Designing a minibinder against a DUF4279 domain

The binder covers an exposed strand and a neighboring helix on a DUF4279 domain-containing protein from Rhodobacterales. The strand offers backbone hydrogen bonds, and the helix offers nonpolar and aromatic side chains. All structures and effects described here are a model's predictions, plausible but untested by experiment.

Target sequence: MSNSAEYDSYAYFGVTSELLLADINTYFGIPGEERSWSIGDIRKLGPGGKYELSSWKMKSGLKPGLPLEDHLTALWRRMERIREKVCEIPDEMHGVIQCVGYFKSHRDVCALSAGHYITAAYYQLNIDFDLYFDDDFGHENEGMPYWKW

Starting binder sequence: HSRSHVRITAEVELVPADDDDDDDDPDGYVVRVTLKTADEEATLELPLSEVAAELGVDPEELIHALREFGSTSRDIIRRLAR

Structure prediction before any mutation:
């Protein structure tokens, strides 16, 4: 197991809705991937309860740990198969591009090229970033302010 | 992992670059990205009408413009992640 795999950055296209997951699957013509669920499904973890919204997900197809830039590039390629459907998401569905980044320090934050923002705008999707940084902030502060790089 | 965690939402809009003209034809689009945390926000704009006009001339200018836009967003994300 490589050290980079333990901080597993990844990205996905996520859709939430009060529609059943089966209806979302039918809309896109492909089933939601792992960690997709339908409204009313019983939660498998925790004290129970039911999901209050369906969640449909399409992952980038890359292994976690590769840079977010690569995950997004791969994700857009996969989304091409459903381009028209993504552009026409009905009001009952709410789409988002979710990026989860794991970095050893703030210095390791990768730039996202403008193409990703242009593509998100084309689809009319927001991008949410969940960024986690190692407690090793000392390396980050070794005389190199982030804003100059 | 609960050590250092930052959530940033990039609200991305594709808006007409110039919609106050008497002409009905759109001149192009602007990609507006608003990067938000709980405490701060910052906005980037890429006027695609201007980039598209220049892109009809030189593909390397397109690549340069896209890199410049990406570098600016990276700097903002790094600042917000402090």

The binder has 82 residues, so higher numbers always belong to the target. Initially, binder Ser4, Val6, Ile8 and Ala10, in and just before the first strand, pair through their backbones with target Phe133, Leu131, Phe129 and Ile127. Binder Val12, Val31, Val33, Leu46, Leu48 and Leu66 cover the helix around Tyr117, Ile118 and Ala121. Each round makes several binder mutations together in the parent sequence, the best design so far, so individual explanations are inferences.

Round 1 introduces Ala10Met, Leu66Val and Ile77Met. Compared with the parent sequence, this binder shows a predicted loss of affinity. The model cannot place it reliably, so its contacts are unknown. Methionine may crowd the strand pairing at Ile127, while valine may fall short of Ile118, which Leu66 reaches from the second helix.

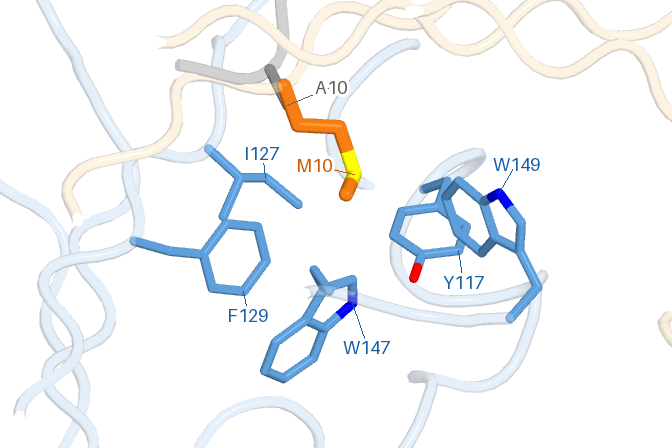
Ala10Met near target Tyr117, Ile127 and Phe129, with the old side chain gray, the new one orange and target residues blue. Dashes in these pictures mark polar contacts in a single prediction; only those that persist from model to model count as bonds in the text.

Round 2 brings His5Ala, Gly70Ile and Ala81Gln. Following these mutations, the modelled complex is less stable. Its arrangement is again uncertain. Only His5 has steady target contacts in the parent, against Asp130 and Tyr132, and alanine lacks the ring that makes them.

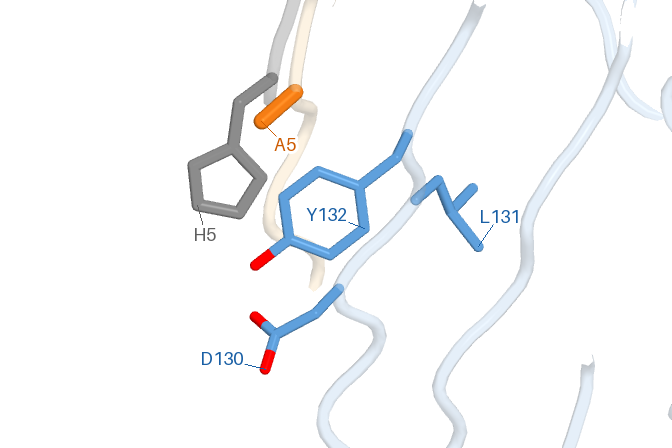
His5Ala beside target Asp130, Leu131 and Tyr132.

In round 3, it seems that Arg3Ile, Ala10Asp and Leu66Gln are strongly unfavorable to predicted binding. No dependable placement emerges. Arg3 only grazes Phe133, so the likelier problem is putting polar groups where Ala10 and Leu66 meet the nonpolar Ile127 and Ile118.

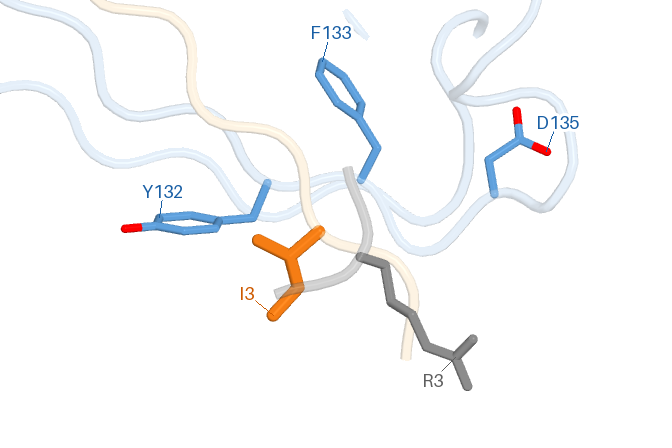
Arg3Ile near target Tyr132, Phe133 and Asp135.

Consider Ser4Gly, Val57Ile and Phe69His in round 4. Relative to the parent sequence, predicted affinity is raised. Gly4 keeps the backbone bond to Phe133 and adds one to Asp135, perhaps through its flexibility. In the second helix, where Phe69 has no steady contact, His69 lies against Cys87 and Tyr122 and hydrogen-bonds with Arg83 and the Tyr122 backbone. Ile57 stays off the target, but the binder shifts, bringing Val51 onto Ile118 and Leu55 onto Gly115. This becomes the parent sequence.

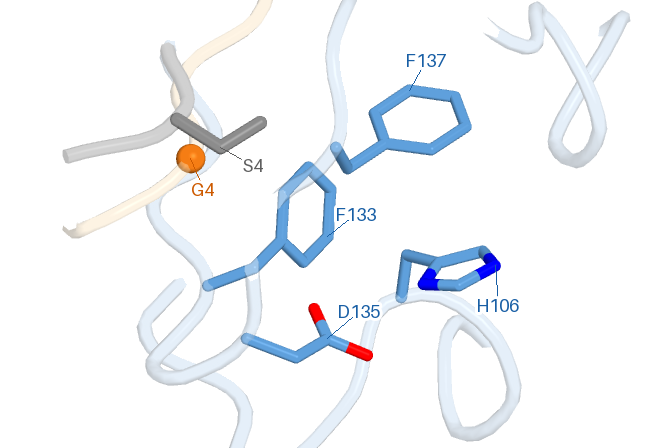
Ser4Gly near target Phe133, Asp135 and Phe137.

With His1Gln, Arg3Pro and Glu68Arg, the round 5 binder is expected to lose affinity. Proline gives up Arg3's close contact with Tyr132 and Phe133, merely brushing that region. Arg68 reaches Tyr122, but the binder moves, separating Leu66 from Tyr122 and the Ala10 side chain from Ile127. The new contacts apparently do not repay these losses.

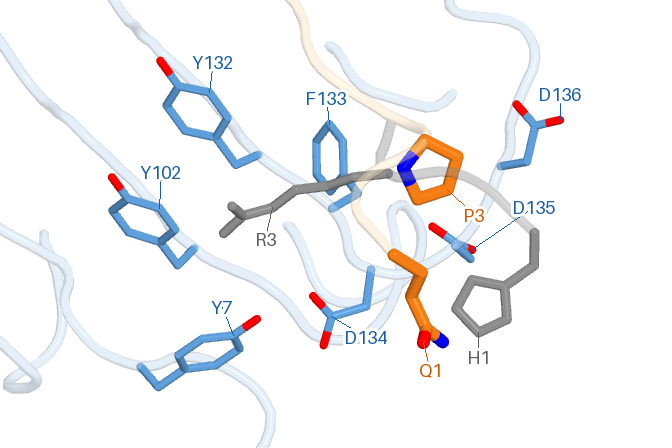
Arg3Pro and His1Gln near target Tyr132, Phe133 and Asp134.

After Glu11Leu, Leu66Tyr and Arg74Leu in round 6, the complex is predicted to be less stable. Leu74 removes a positive charge close to Arg83, which ought to help. However, Tyr66 loses leucine's contacts with Ala121 and Tyr122, perhaps because its ring fits poorly, and Leu11 scarcely reaches Asn126, against which Glu11 rests.

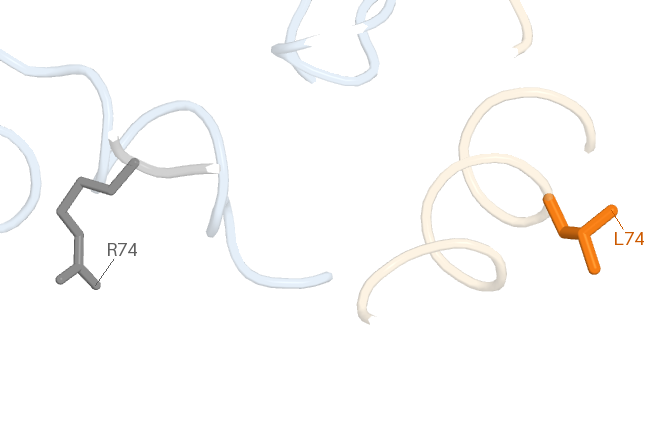
Arg74Leu, with the old binder overlaid on the new pose and no target residue close enough to draw.

In round 7, Arg3Met, Leu62Trp and Gly70Glu appear unfavorable to modelled binding. Met3 keeps Tyr132 but loses Phe133, and Glu70 finds no partner. Trp62 meets Ile118 more fully than leucine does, yet nearby Leu66 leaves Ala121 and Tyr122. The bulky ring may improve its own contact at a neighbor's expense.

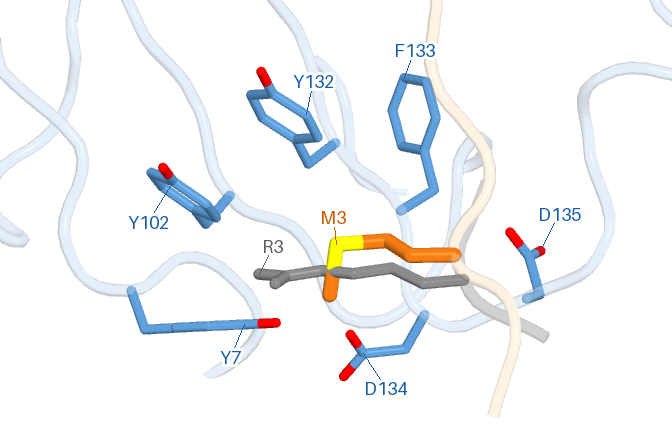
Arg3Met near target Tyr132 and Phe133.

Take Gly4Phe, His5Glu and Ile76Glu in round 8. Predicted affinity is greatly lowered. The model finds no convincing complex. Phenylalanine restricts the backbone where Gly4 bonds to Phe133 and Asp135, and glutamate puts a negative charge beside Asp130, a hydrogen-bond partner of His5. Either could disturb the strand pairing.

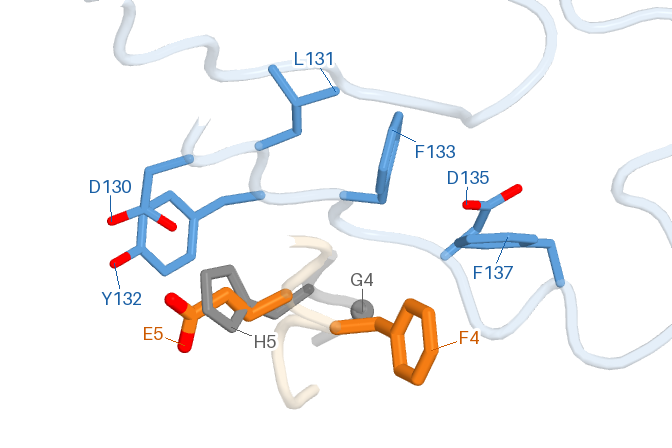
Gly4Phe and His5Glu near target Asp130, Tyr132, Phe133 and Asp135.

The round 9 binder carries Arg3Tyr, Thr9Asn and Val33Phe, and shows a computed loss of affinity. Asn9 preserves the hydrogen bond to Asp128, while Tyr3 trades Tyr132 and Phe133 for Asp134. In the second strand, Phe33 extends beyond Tyr117 to Ile118, Trp147 and Trp149. However, Val31, Ala10 and Leu66 lose side-chain contacts, suggesting that the ring wedges the surfaces apart.

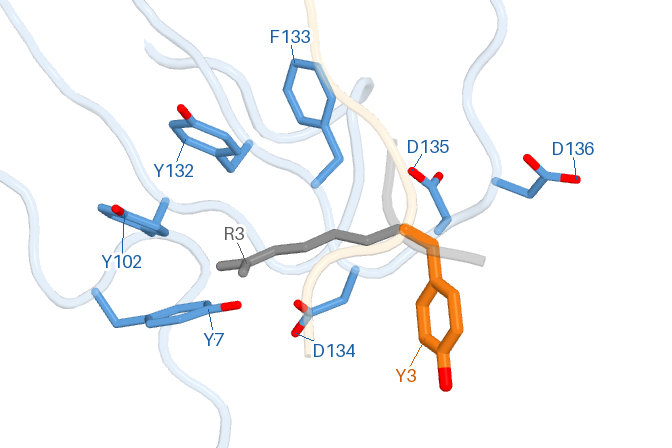
Arg3Tyr near target Tyr132, Phe133 and Asp134.

Following Ala10Ser, Val33Ile and Leu44Lys in round 10, the modelled complex is much more stable. Ser10 retains the backbone pairing with Ile127, adds a side-chain hydrogen bond to that backbone and touches Tyr117. Ile33, only slightly larger than valine, keeps Tyr117 and gains Ala114, Ile118 and Trp149. In the third strand, Lys44 lies against Trp149 where leucine meets Trp147; a long, positively charged side chain suits an aromatic face. The binder shifts, bringing Leu35 to Tyr117 and Ile57 to Tyr122, although Thr9 loses its bond to Asp128. The credit cannot be divided, and all these mutations enter the parent sequence.

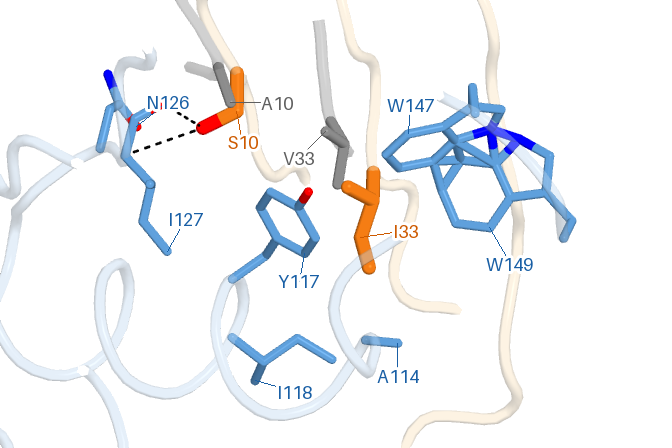
Ala10Ser and Val33Ile among target Tyr117, Ile118, Ile127 and Trp149.

In round 11, His1Gln, Leu46Val and Glu61Asp seem unfavorable to predicted binding. Position 1 remains free, and position 46 still just skims Ala114 and Ile118. The visible change is in the second helix: Glu61 rests against Tyr122 and hydrogen-bonds to it, whereas the shorter aspartate does neither.

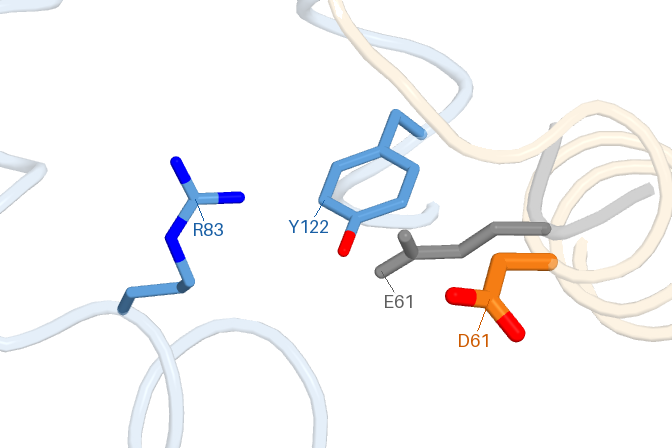
Glu61Asp near target Arg83 and Tyr122.

Now consider Val12Ile, Ile57Phe and Glu61Gln in round 12. Expected affinity is sharply lowered. Ile12 keeps Tyr117 and Ala121, and Phe57, in a loop, adds Thr119 to its Tyr122 contact. Gln61 loses the hydrogen bond to Tyr122. Crowding by the larger side chains may contribute, but the contacts do not explain so large a decline.

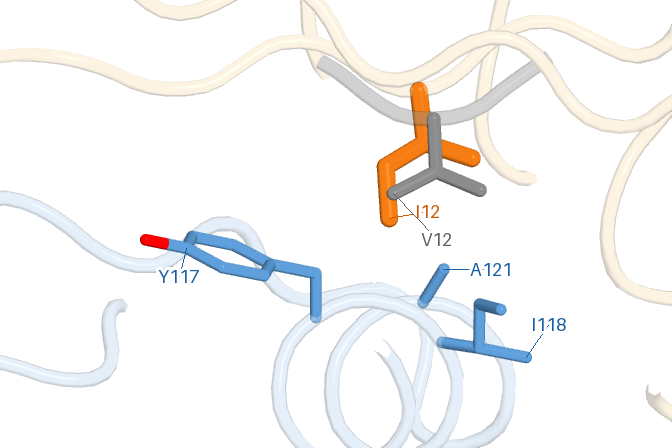
Val12Ile beside target Tyr117, Ile118 and Ala121.

With Arg3Tyr, Thr43Val and Glu68Asn, the round 13 binder loses predicted affinity. Positions 43 and 68 remain peripheral. Tyr3, replacing a now unengaged arginine, bonds to the Phe133 backbone and lies along Asp134 to Asp136. Meanwhile Leu62 leaves Ile118 and Leu66 leaves Ala121, suggesting that these helix contacts matter more than gains near the binder's N-terminus.

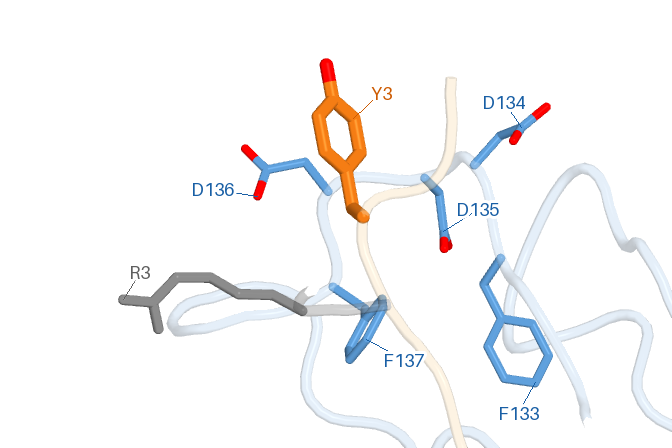
Arg3Tyr near target Phe133 to Phe137, with the old binder overlaid on the new pose.

Following Gly4Met, Ser10Tyr and Lys44Ile in round 14, the computed complex is far less stable. Tyr10 loses the bonds to Ile127 and instead meets Ala120, Ala121, Leu125 and Asn126. Ile44 exchanges Trp149 for Ala114. The strand slips out of register, with Met4 taking Leu131 from Val6, plausibly because tyrosine is too large for serine's place.

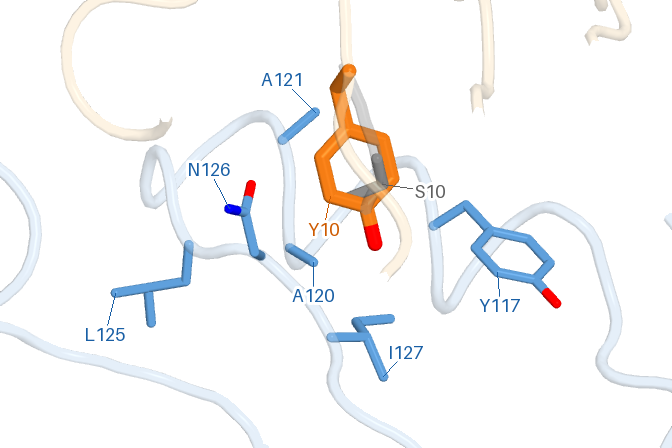
Ser10Tyr near target Tyr117, Ala121 and Ile127, with the old binder overlaid on the new pose.

In round 15, Ser10Ala, Leu46Val and His64Ala appear unfavorable to modelled binding. Ala10 still touches Tyr117 but makes no bond to Ile127, Val46 drifts off the target, and position 64 stays free. Ser2 replaces Gly4 opposite Phe133, and His5 loses Asp130 and Tyr132. The serine hydroxyl at position 10 may help hold the strand in place.

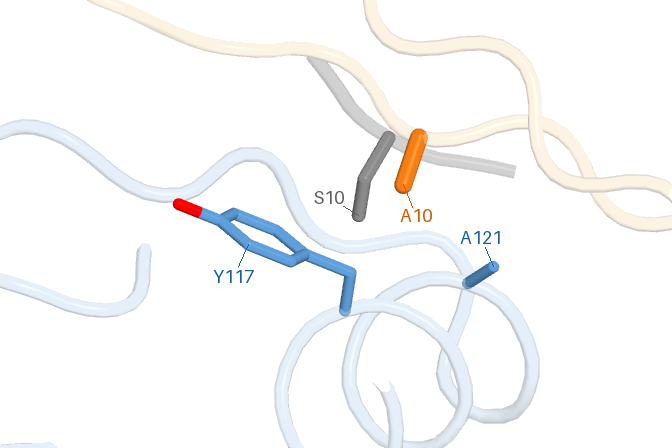
Ser10Ala near target Tyr117 and Ala121, with the old binder overlaid on the new pose.

Take Arg3Phe, Lys44Gln and Leu66Arg in round 16. Predicted affinity is lowered. Gln44 keeps Trp149, but the charged Arg66 loses leucine's nonpolar contact with Ala121. Previously free, position 3 now meets Asp130 and Tyr132, while Gly4 and Val6 lose their backbone partners. The strand slips even with Ser10 present.

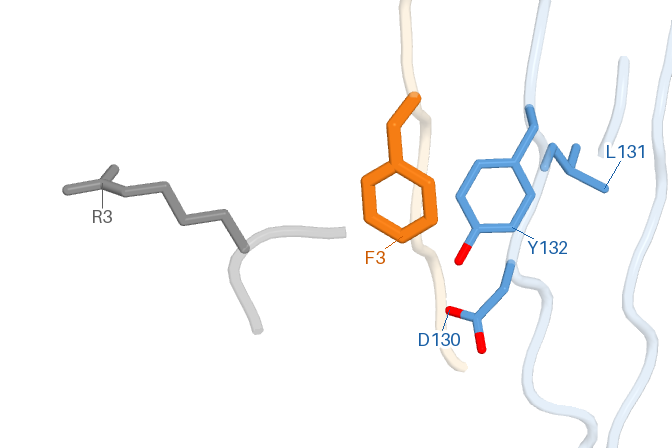
Arg3Phe near target Asp130, Leu131 and Tyr132, with the old binder overlaid on the new pose.

The round 17 binder, carrying Lys44Arg, Glu61Asp and Glu68Leu, shows essentially no change in predicted affinity. Arg44 preserves both the positive charge and the Trp149 contact. Asp61 loses the bond to Tyr122, while Leu68 settles against Gln124, which glutamate only grazes. These effects may cancel, or Glu61 may matter less than round 11 suggests. The parent sequence is kept.

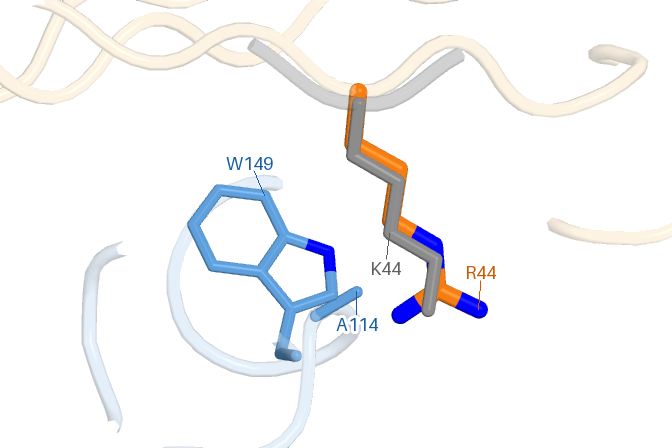
Lys44Arg beside target Ala114 and Trp149.

After Arg3Pro, Ser10Ala and Thr43Ser in round 18, the modelled complex is much less stable. Pro3 brushes the region around Asp134, and Ser43 loses a faint Trp149 contact. Ala10 keeps the backbone pairing with Ile127 but lacks the hydroxyl bond. The binder shifts, loosening Glu61 from Tyr122, Leu62 from Ile118 and Ala65 from Gln124. Both returns to alanine thus accompany a decline, which supports a role for Ser10 without isolating it.

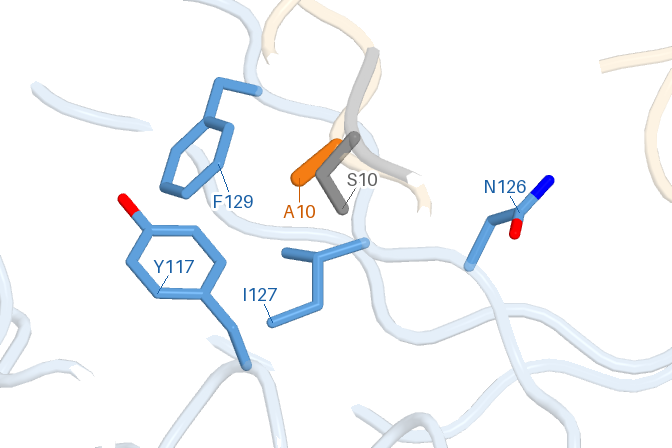
Ser10Ala near target Tyr117, Asn126 and Ile127.

In round 19, Val12Tyr, Thr37Ile and Lys44Val seem strongly unfavorable to predicted binding. The binder cannot be positioned with confidence. Thr37 has no steady contact to lose, but tyrosine may overfill Val12's place against Tyr117 and Ala121, and valine may be too short to cover Trp149.

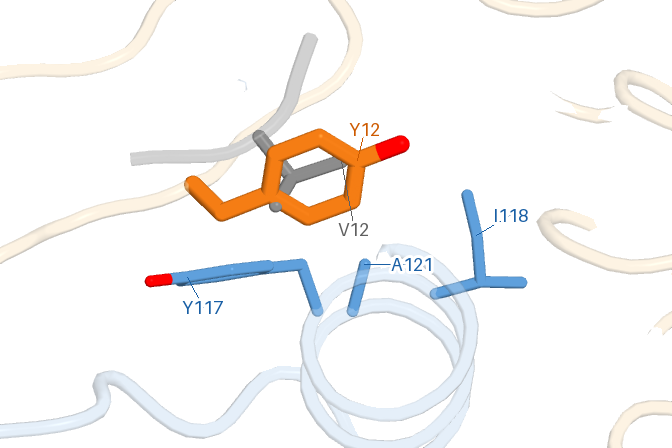
Val12Tyr beside target Tyr117, Ile118 and Ala121.

The best design is that of round 10, combining Ser4Gly, Val57Ile and Phe69His with Ala10Ser, Val33Ile and Leu44Lys. It is predicted to bind far better than the starting design, with a confidently modelled interface.

Final binder sequence: HSRGHVRITSEVELVPADDDDDDDDPDGYVVRITLKTADEEATKELPLSEVAAELGIDPEELIHALREHGSTSRDIIRRLAR

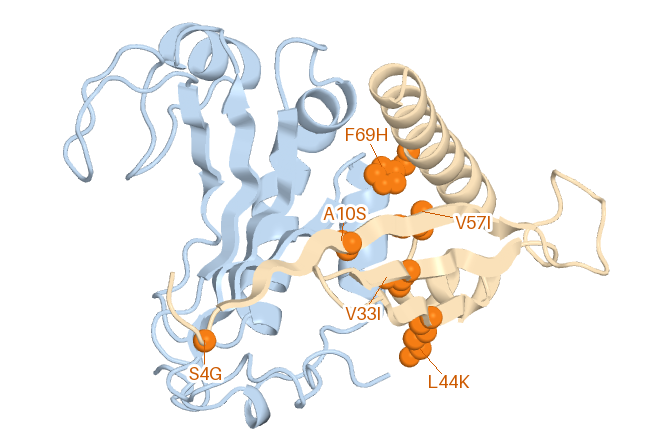
The final complex, with the target pale blue, the binder pale orange and side chains that differ from the start as orange spheres.

The predictions favor a binder strand held in register, with Gly4, Val6, Ile8 and Ser10 paired to target Phe133, Leu131, Phe129 and Ile127. Position 10 appears to suit a small hydroxyl-bearing side chain. The acidic Asp130 takes a hydrogen bond from His5 and a salt bridge from Arg7.

Over the target helix, they favor moderately sized aliphatic side chains: binder Val12, Val31, Ile33, Leu35, Val51, Leu55, Ile57, Leu62 and Leu66 cover Tyr117, Ile118, Ala121 and Tyr122. At the edges, Glu61 bonds to Tyr122, His69 now bonds to Gln124 and Asn126, and a long basic side chain at position 44 covers Trp149.

The predictions disfavor designs with large rings at binder positions 4, 10, 12, 33, 57 or 62, acidic residues at 5 or 10, or any tested replacement for Leu66, although none of these changes is examined alone. A new contact seems worthwhile chiefly when the strand pairing and the coverage of the helix survive it.